The target was an S1 motif domain-containing protein from Bacteroidota.

Target sequence: MCRIRLSERRNRDLASIMGTSVMLAPADVNNITNFGCFVDIGIKESGLVHISNLSDTFVSDVNAIVTLQQHVIVKVLEVDIARKRIQLSLNRE

Starting minibinder sequence: QPPLSLEELKSNMAKIFKELWQNGPEEKTIKKFEEIVKEMEKQGYLKEAESFKKDFELEMKILNQ

Co-folded model of the target and the binder:
């Protein structure tokens, strides 16, 4: 599904991510907060995994779920091209 | 009326950080953040309030990139 088109649309940026309905992407955790973590998914824009999207069960401590520089697989929930922001989930369901 | 519990304050703050990411640093959202921090400090949750202020600063830096 995430096949890259090599024609005029070689961009692997925020707009190309918007074109898929469900996308799993490899990501690296680069910041942890009390309410989630910021991740690098291979584009310049930062993605956020909100604490409500870290697990399908209640999470009280983000550090119990992720660590800095951890390699994770994230699901793309929302892409806001105008604001250059991406909402992501560790919960695949 | 009884004051909000720490868990209710954390839940409200989690919603504010989600709103901040979704809509950007709107003044109404920043004011909500500040009101919750003030309430946490009044109730003696000083370490938690300071930690949330650090999170706010980090998110603001990322939003300005």
């Amino acid at each position: 599904m995430c096949r890259i088109r090599l024609s005029e649309r070689r961009n692997r940026d925020l707009a190309s991510i918007m074109g898929t309905s469900v996308m799993l992407a490899p990501a690296d955790v680069n910041n942890i907060t009390n309410f989630g973590c910021f991740v690098d998914i291979g584009i310049k824009e930062s993605g956020l995994v909100h604490i409500s999207n870290l697990s399908d069960t209640f999470v009280s401590d983000v550090n119990a779920i992720v660590t800095l520089q951890q390699h994770v697989i994230v699901k793309v929930l929302e892409v806001d091209i105008a604001r250059k922001r991406i909402q992501l989930s560790l919960n695949r369901e | 009326q009884p004051p909000l519990s720490l868990e209710e304050l954390k839940s409200n703050m989690a919603k504010i950080f989600k709103e901040l990411w979704q809509n950007g640093p709107e003044e109404k959202t920043i004011k909500k953040f500040e009101e919750i921090v003030k309430e946490m400090e009044k109730q003696g949750y000083l370490k938690e309030a300071e930690s949330f202020k650090k999170d706010f600063e980090l998110e603001m830096k990322i939003l300005n990139q």

All structures and outcomes described here were computed, and none rests on a measured affinity.

## Mutant 1: K18R+I62L

The double mutant K18R+I62L underperformed the starting design in silico. Binder K18, in helix 1, had packed against target H50, and binder I62, in helix 3, against target F38. Although both mutations were conservative, the mutant could not be placed reliably on the target, and their effects could not be separated.

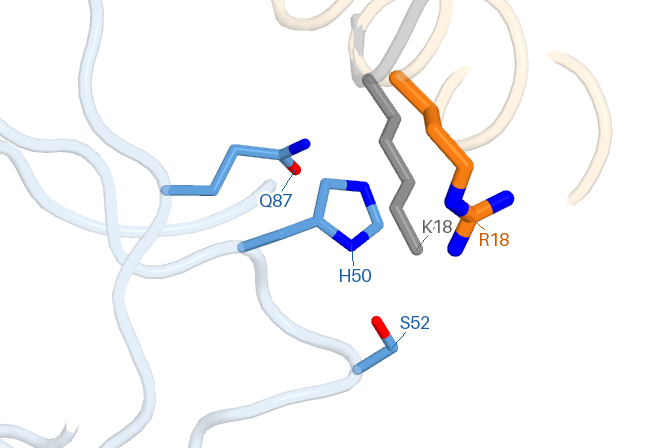
K18R overlaid on the parent's pose near target H50, S52 and Q87, with the old side chain gray, the new one orange and target residues blue. The close-ups each come from a single predicted structure, whose polar contacts are dashed; the discussion ignores those that don't recur across predictions.

## Mutant 2: K18L

K18L weakened the modelled interaction. Leucine replaced the flexible, charged side chain beside target H50 with a shorter hydrophobic one. No dependable binding geometry emerged, so contacts could not explain the loss.

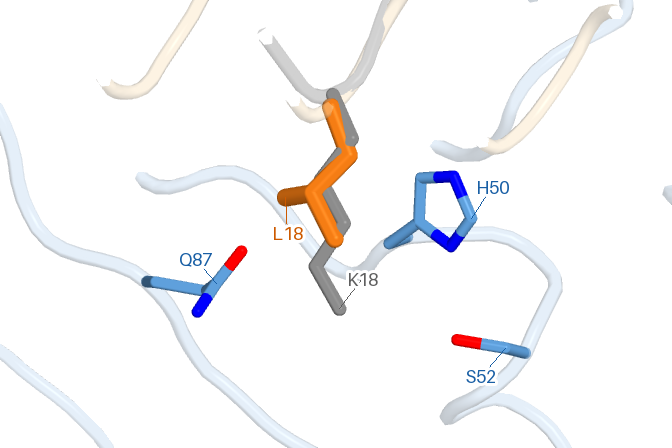
K18L beside target H50, S52 and Q87.

## Mutant 3: A14M+G24L

With A14M+G24L, the predicted interaction became weaker. Binder A14 had lain against target F35, its backbone hydrogen-bonded to target H50, while the binder's loop residue G24 only grazed target R85. The mutant's placement was uncertain. Methionine may have crowded the interface, or the loop may have needed glycine's flexibility.

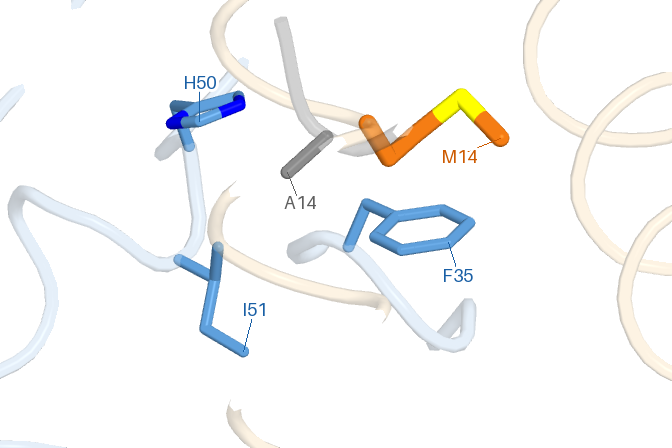
A14M superimposed on the parent's pose, with target F35, H50 and I51.

## Mutant 4: L58V

L58V fell below the parent sequence in silico. Binder L58 had extended from helix 3 to target N31 and F38. The shorter, β-branched valine may have reached this surface less well, although no reliable complex was available to confirm it.

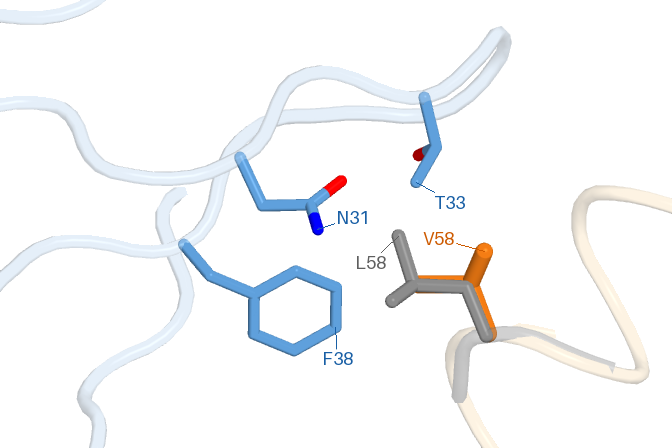
L58V near target N31, T33 and F38.

## Mutant 5: L58M

L58M gave a weaker modelled interaction. Methionine offered target N31 and F38 a longer, more flexible hydrophobic group, but the binding mode was unresolved. Together with the valine result, this suggested that leucine's shape mattered beyond its hydrophobicity.

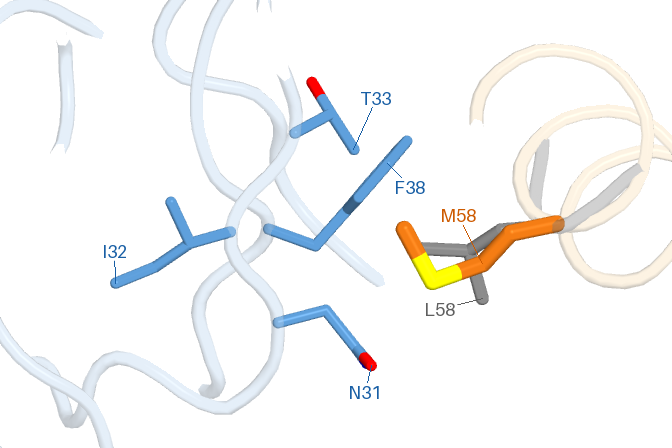
L58M overlaid on the parent's pose, with target N31, I32, T33 and F38.

## Mutant 6: E59M

E59M outperformed the starting design by a wide margin in silico and became the parent sequence. In helix 3, glutamate had packed against target F38, whereas methionine reached both F35 and F38. An uncharged, flexible side chain probably suited this aromatic patch better than a carboxylate. Packing around target F35 also shifted, as binder D55 gained contact with it and binder M13, A14 and F52 lost theirs.

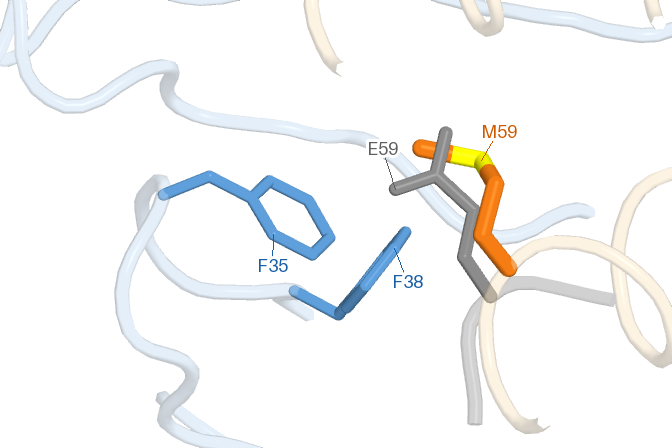
E59M beside target F35 and F38.

## Mutant 7: D55S

The modelled interaction became much weaker with D55S. Binder D55 had rested against target T33, N34 and F35, hydrogen-bonding to the backbone and side chain of N34. The mutant yielded no trustworthy complex, plausibly because a short, neutral serine could not reproduce that arrangement.

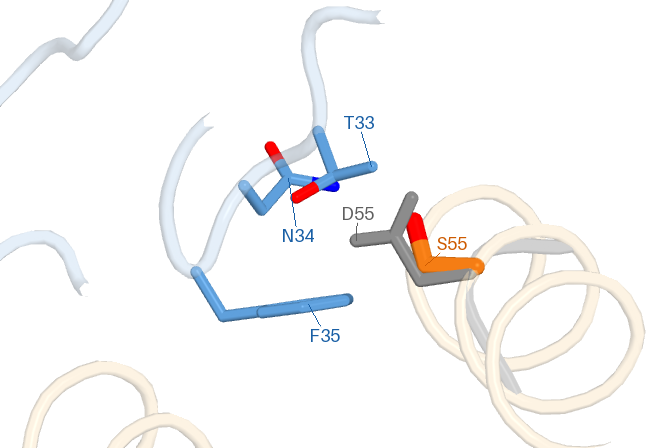
D55S superimposed on the parent's pose, with target T33, N34 and F35.

## Mutant 8: F17L+K18R

F17L+K18R greatly underperformed the parent sequence in silico. Binder L17 still contacted target F35, and binder R18 still contacted target H50. Binder Q22 gained packing against target Q87, but binder W21 lost its hydrogen bond to the backbone of target I86. That loss, or the removal of aromatic packing against F35, may have contributed, though neither mutation was isolated.

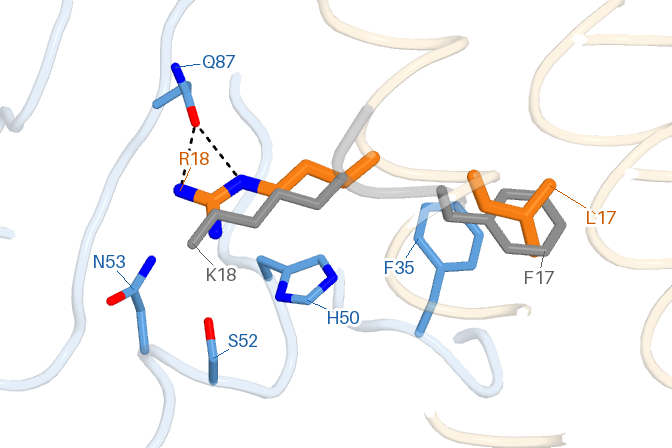
F17L+K18R with target F35, H50, S52, N53 and Q87.

## Mutant 9: W21E

W21E strengthened the modelled interaction and was carried forward alongside E59M. Tryptophan, in helix 1, had packed against target F38, G47, L48 and R85, with hydrogen bonds to R85 and the I86 backbone. Glutamate instead lay against target L48, R85 and Q87 and formed a salt bridge with R85. Charge complementarity apparently outweighed the loss of the large ring.

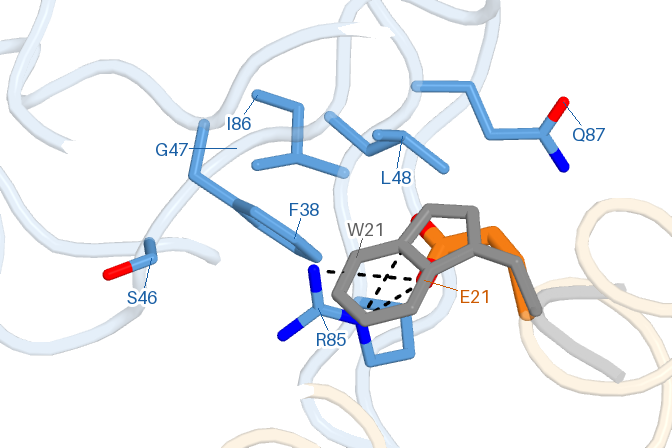
W21E among target F38, S46, G47, L48, R85, I86 and Q87.

## Mutant 10: K18L+I36T

K18L+I36T outperformed the parent sequence in silico, and both mutations were retained. Binder L18 packed against target H50 as lysine had, while binder position 36, in helix 2, made no persistent target contact before or after. The contacts therefore left the gain unexplained. Since K18L alone had underperformed in the starting design, either I36T or the intervening mutations presumably made the difference.

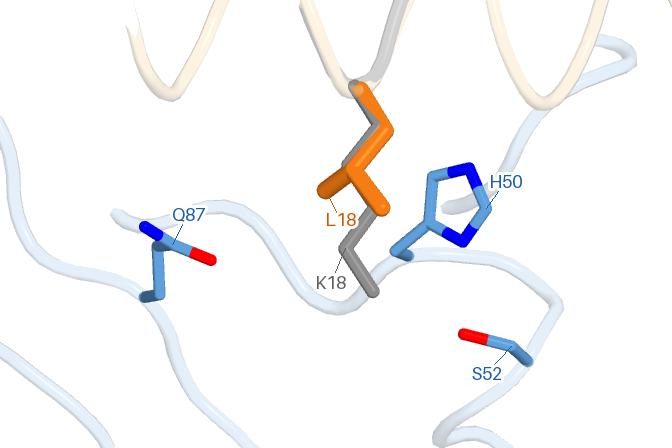
K18L with target H50, S52 and Q87.

## Mutant 11: L18I

L18I sharply weakened the predicted interaction. Leucine had packed against target H50, but its isomer left the binder without a well-defined placement. Branching closer to the backbone may have fitted poorly there, since hydrophobicity hardly changed.

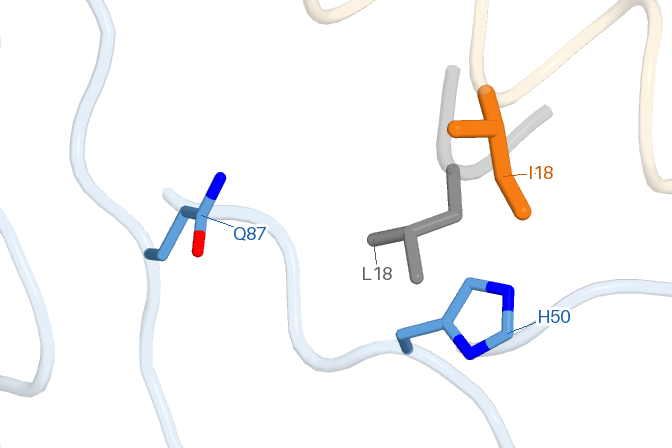
L18I near target H50 and Q87.

## Mutant 12: D55E

In silico, D55E fell far short of the parent sequence. Glutamate preserved the packing against target T33, N34 and F35 and the hydrogen bonds to N34. However, binder L20 lost a backbone hydrogen bond to target R83, and binder L58 lost its packing against target N31. Accommodating the extra methylene group may have displaced the binder elsewhere.

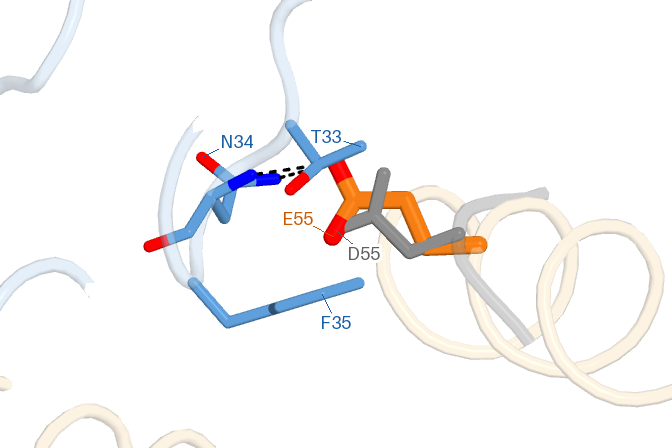
D55E beside target T33, N34 and F35.

## Mutant 13: L18R

L18R produced a much weaker modelled interaction. Arginine kept the packing against target H50 and added hydrogen bonds to target H50 and S52, while the backbone bond from binder L20 to target R83 disappeared. The new polar contacts may not have repaid that loss and the cost of desolvating a charge.

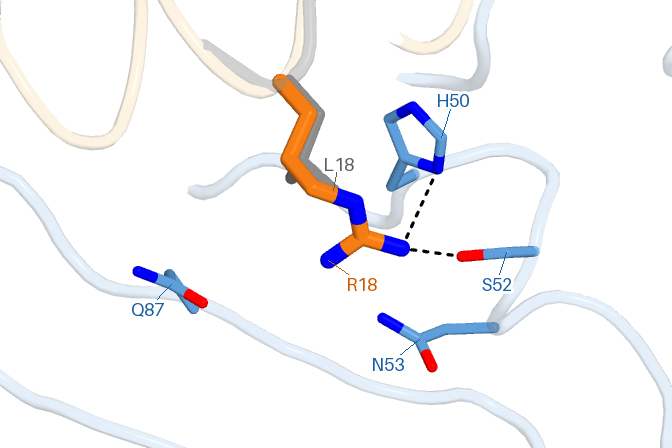
L18R with target H50, S52, N53 and Q87.

## Mutant 14: E21R+L58I

E21R+L58I underperformed heavily in silico. Binder R21 hydrogen-bonded to the backbone of target I86, but placed a positive charge near target R85, where the salt bridge had been. Binder I58 only brushed target N31 and T33, whereas leucine had packed against N31 and F38. Binder M59 also lost target F38, and binder positions 20 and 21 lost their backbone bonds to target R83. Repulsion and looser packing were both plausible causes.

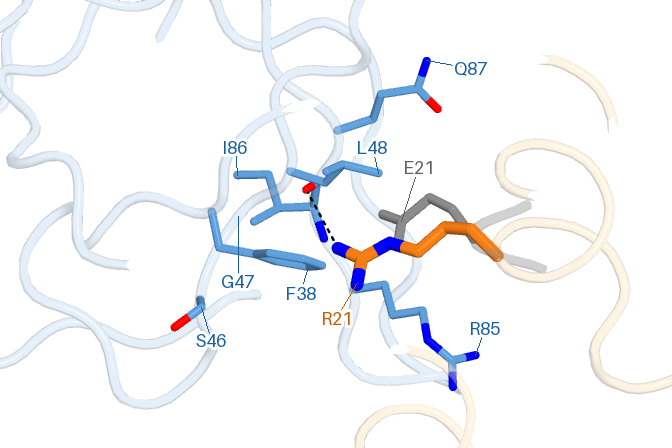
E21R among target F38, S46, G47, L48, R85, I86 and Q87.

## Mutant 15: D55N

D55N left the modelled interaction far weaker. Asparagine is close to aspartate in size, yet no reliable complex was obtained. Taken with the serine and glutamate results, this suggested that hydrogen bonding to the target's N34 loop was best served by a carboxylate on a short side chain.

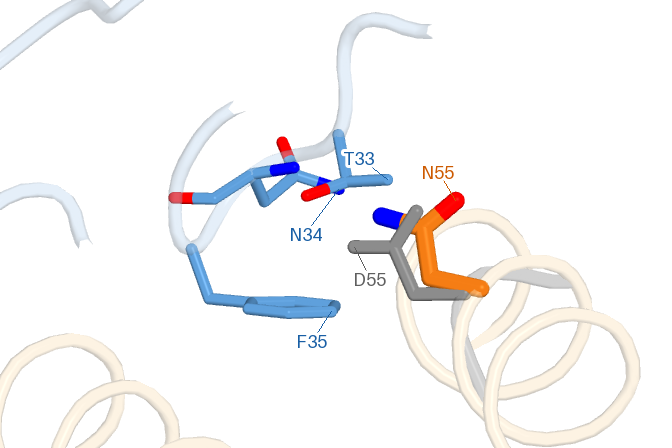
D55N overlaid on the parent's pose, with target T33, N34 and F35.

## Mutant 16: E21K+F52L

The computed interaction weakened greatly with E21K+F52L. Binder E21 had paired with target R85, and binder F52 had packed against target N34. The mutant's contacts could not be assigned with confidence. Charge reversal near R85 was a likely factor, as with E21R, but F52L may also have contributed.

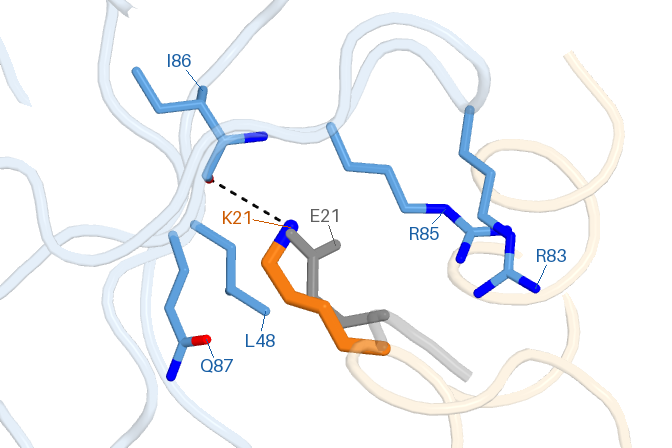
E21K near target L48, R83, R85, I86 and Q87.

## Mutant 17: F17W

F17W performed far below the parent sequence in silico. Binder F17 had packed against target F35, and with tryptophan no convincing arrangement was found. The larger indole ring may have exceeded the available space.

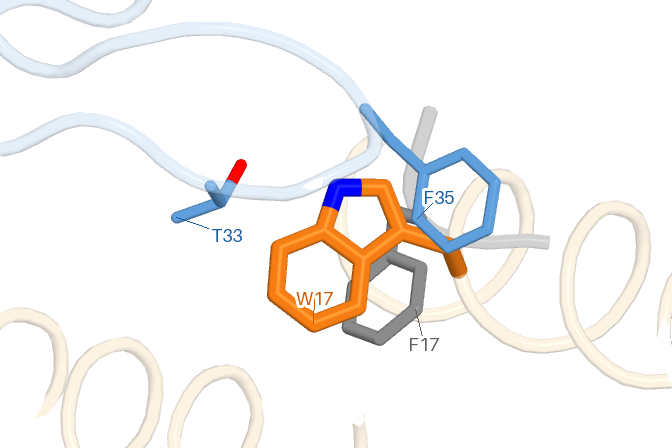
F17W beside target T33 and F35.

## Mutant 18: S51L

S51L left the modelled interaction essentially unchanged and was not adopted. Serine had hydrogen-bonded to target N34, which leucine only skimmed, and binder D55 also lost its packing against N34. The serine's hydrogen bond thus appeared dispensable.

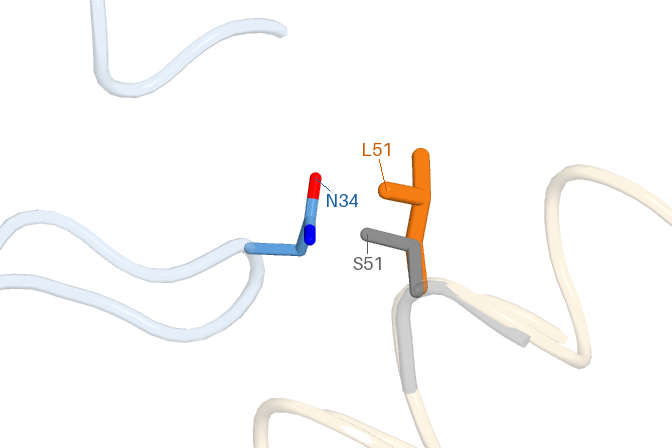
S51L beside target N34.

## The final design and the target's preferences

The best design was mutant 10, which carried K18L+W21E+I36T+E59M relative to the start. It far outperformed the starting design in silico, and its interface was predicted with confidence.

Final sequence: QPPLSLEELKSNMAKIFLELEQNGPEEKTIKKFEETVKEMEKQGYLKEAESFKKDFELMMKILNQ

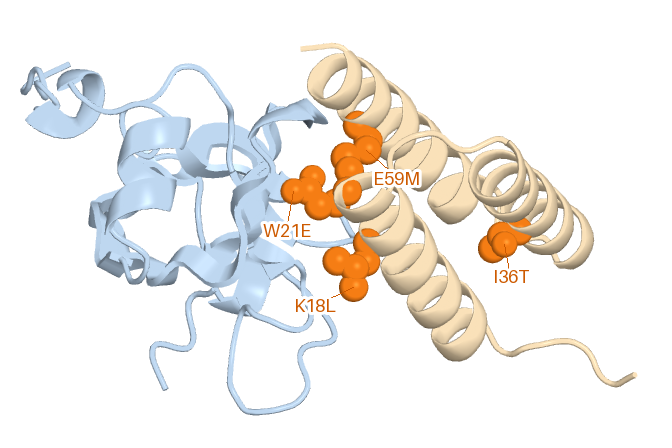
The final complex, with the target pale blue, the binder pale orange and the side chains changed by K18L+W21E+I36T+E59M as orange spheres.

In binder helix 3, the predictions favored hydrophobic side chains over target F35 and F38. Methionine at position 59 gave the largest gain, supported by I62 and by L58, which was preferred to valine or methionine. At binder position 55, they favored aspartate hydrogen-bonded to target N34, and neutral or longer replacements were costly. Binder position 51 was more permissive.

In binder helix 1, the predictions favored glutamate at position 21 opposite target R85, phenylalanine at 17 against target F35 and, in the final background, leucine at 18 against target H50. They disfavored tryptophan at 17 and isoleucine or arginine at 18, even when arginine added hydrogen bonds. Positive charge facing target R85 also appeared best avoided, although that evidence came only from double mutants.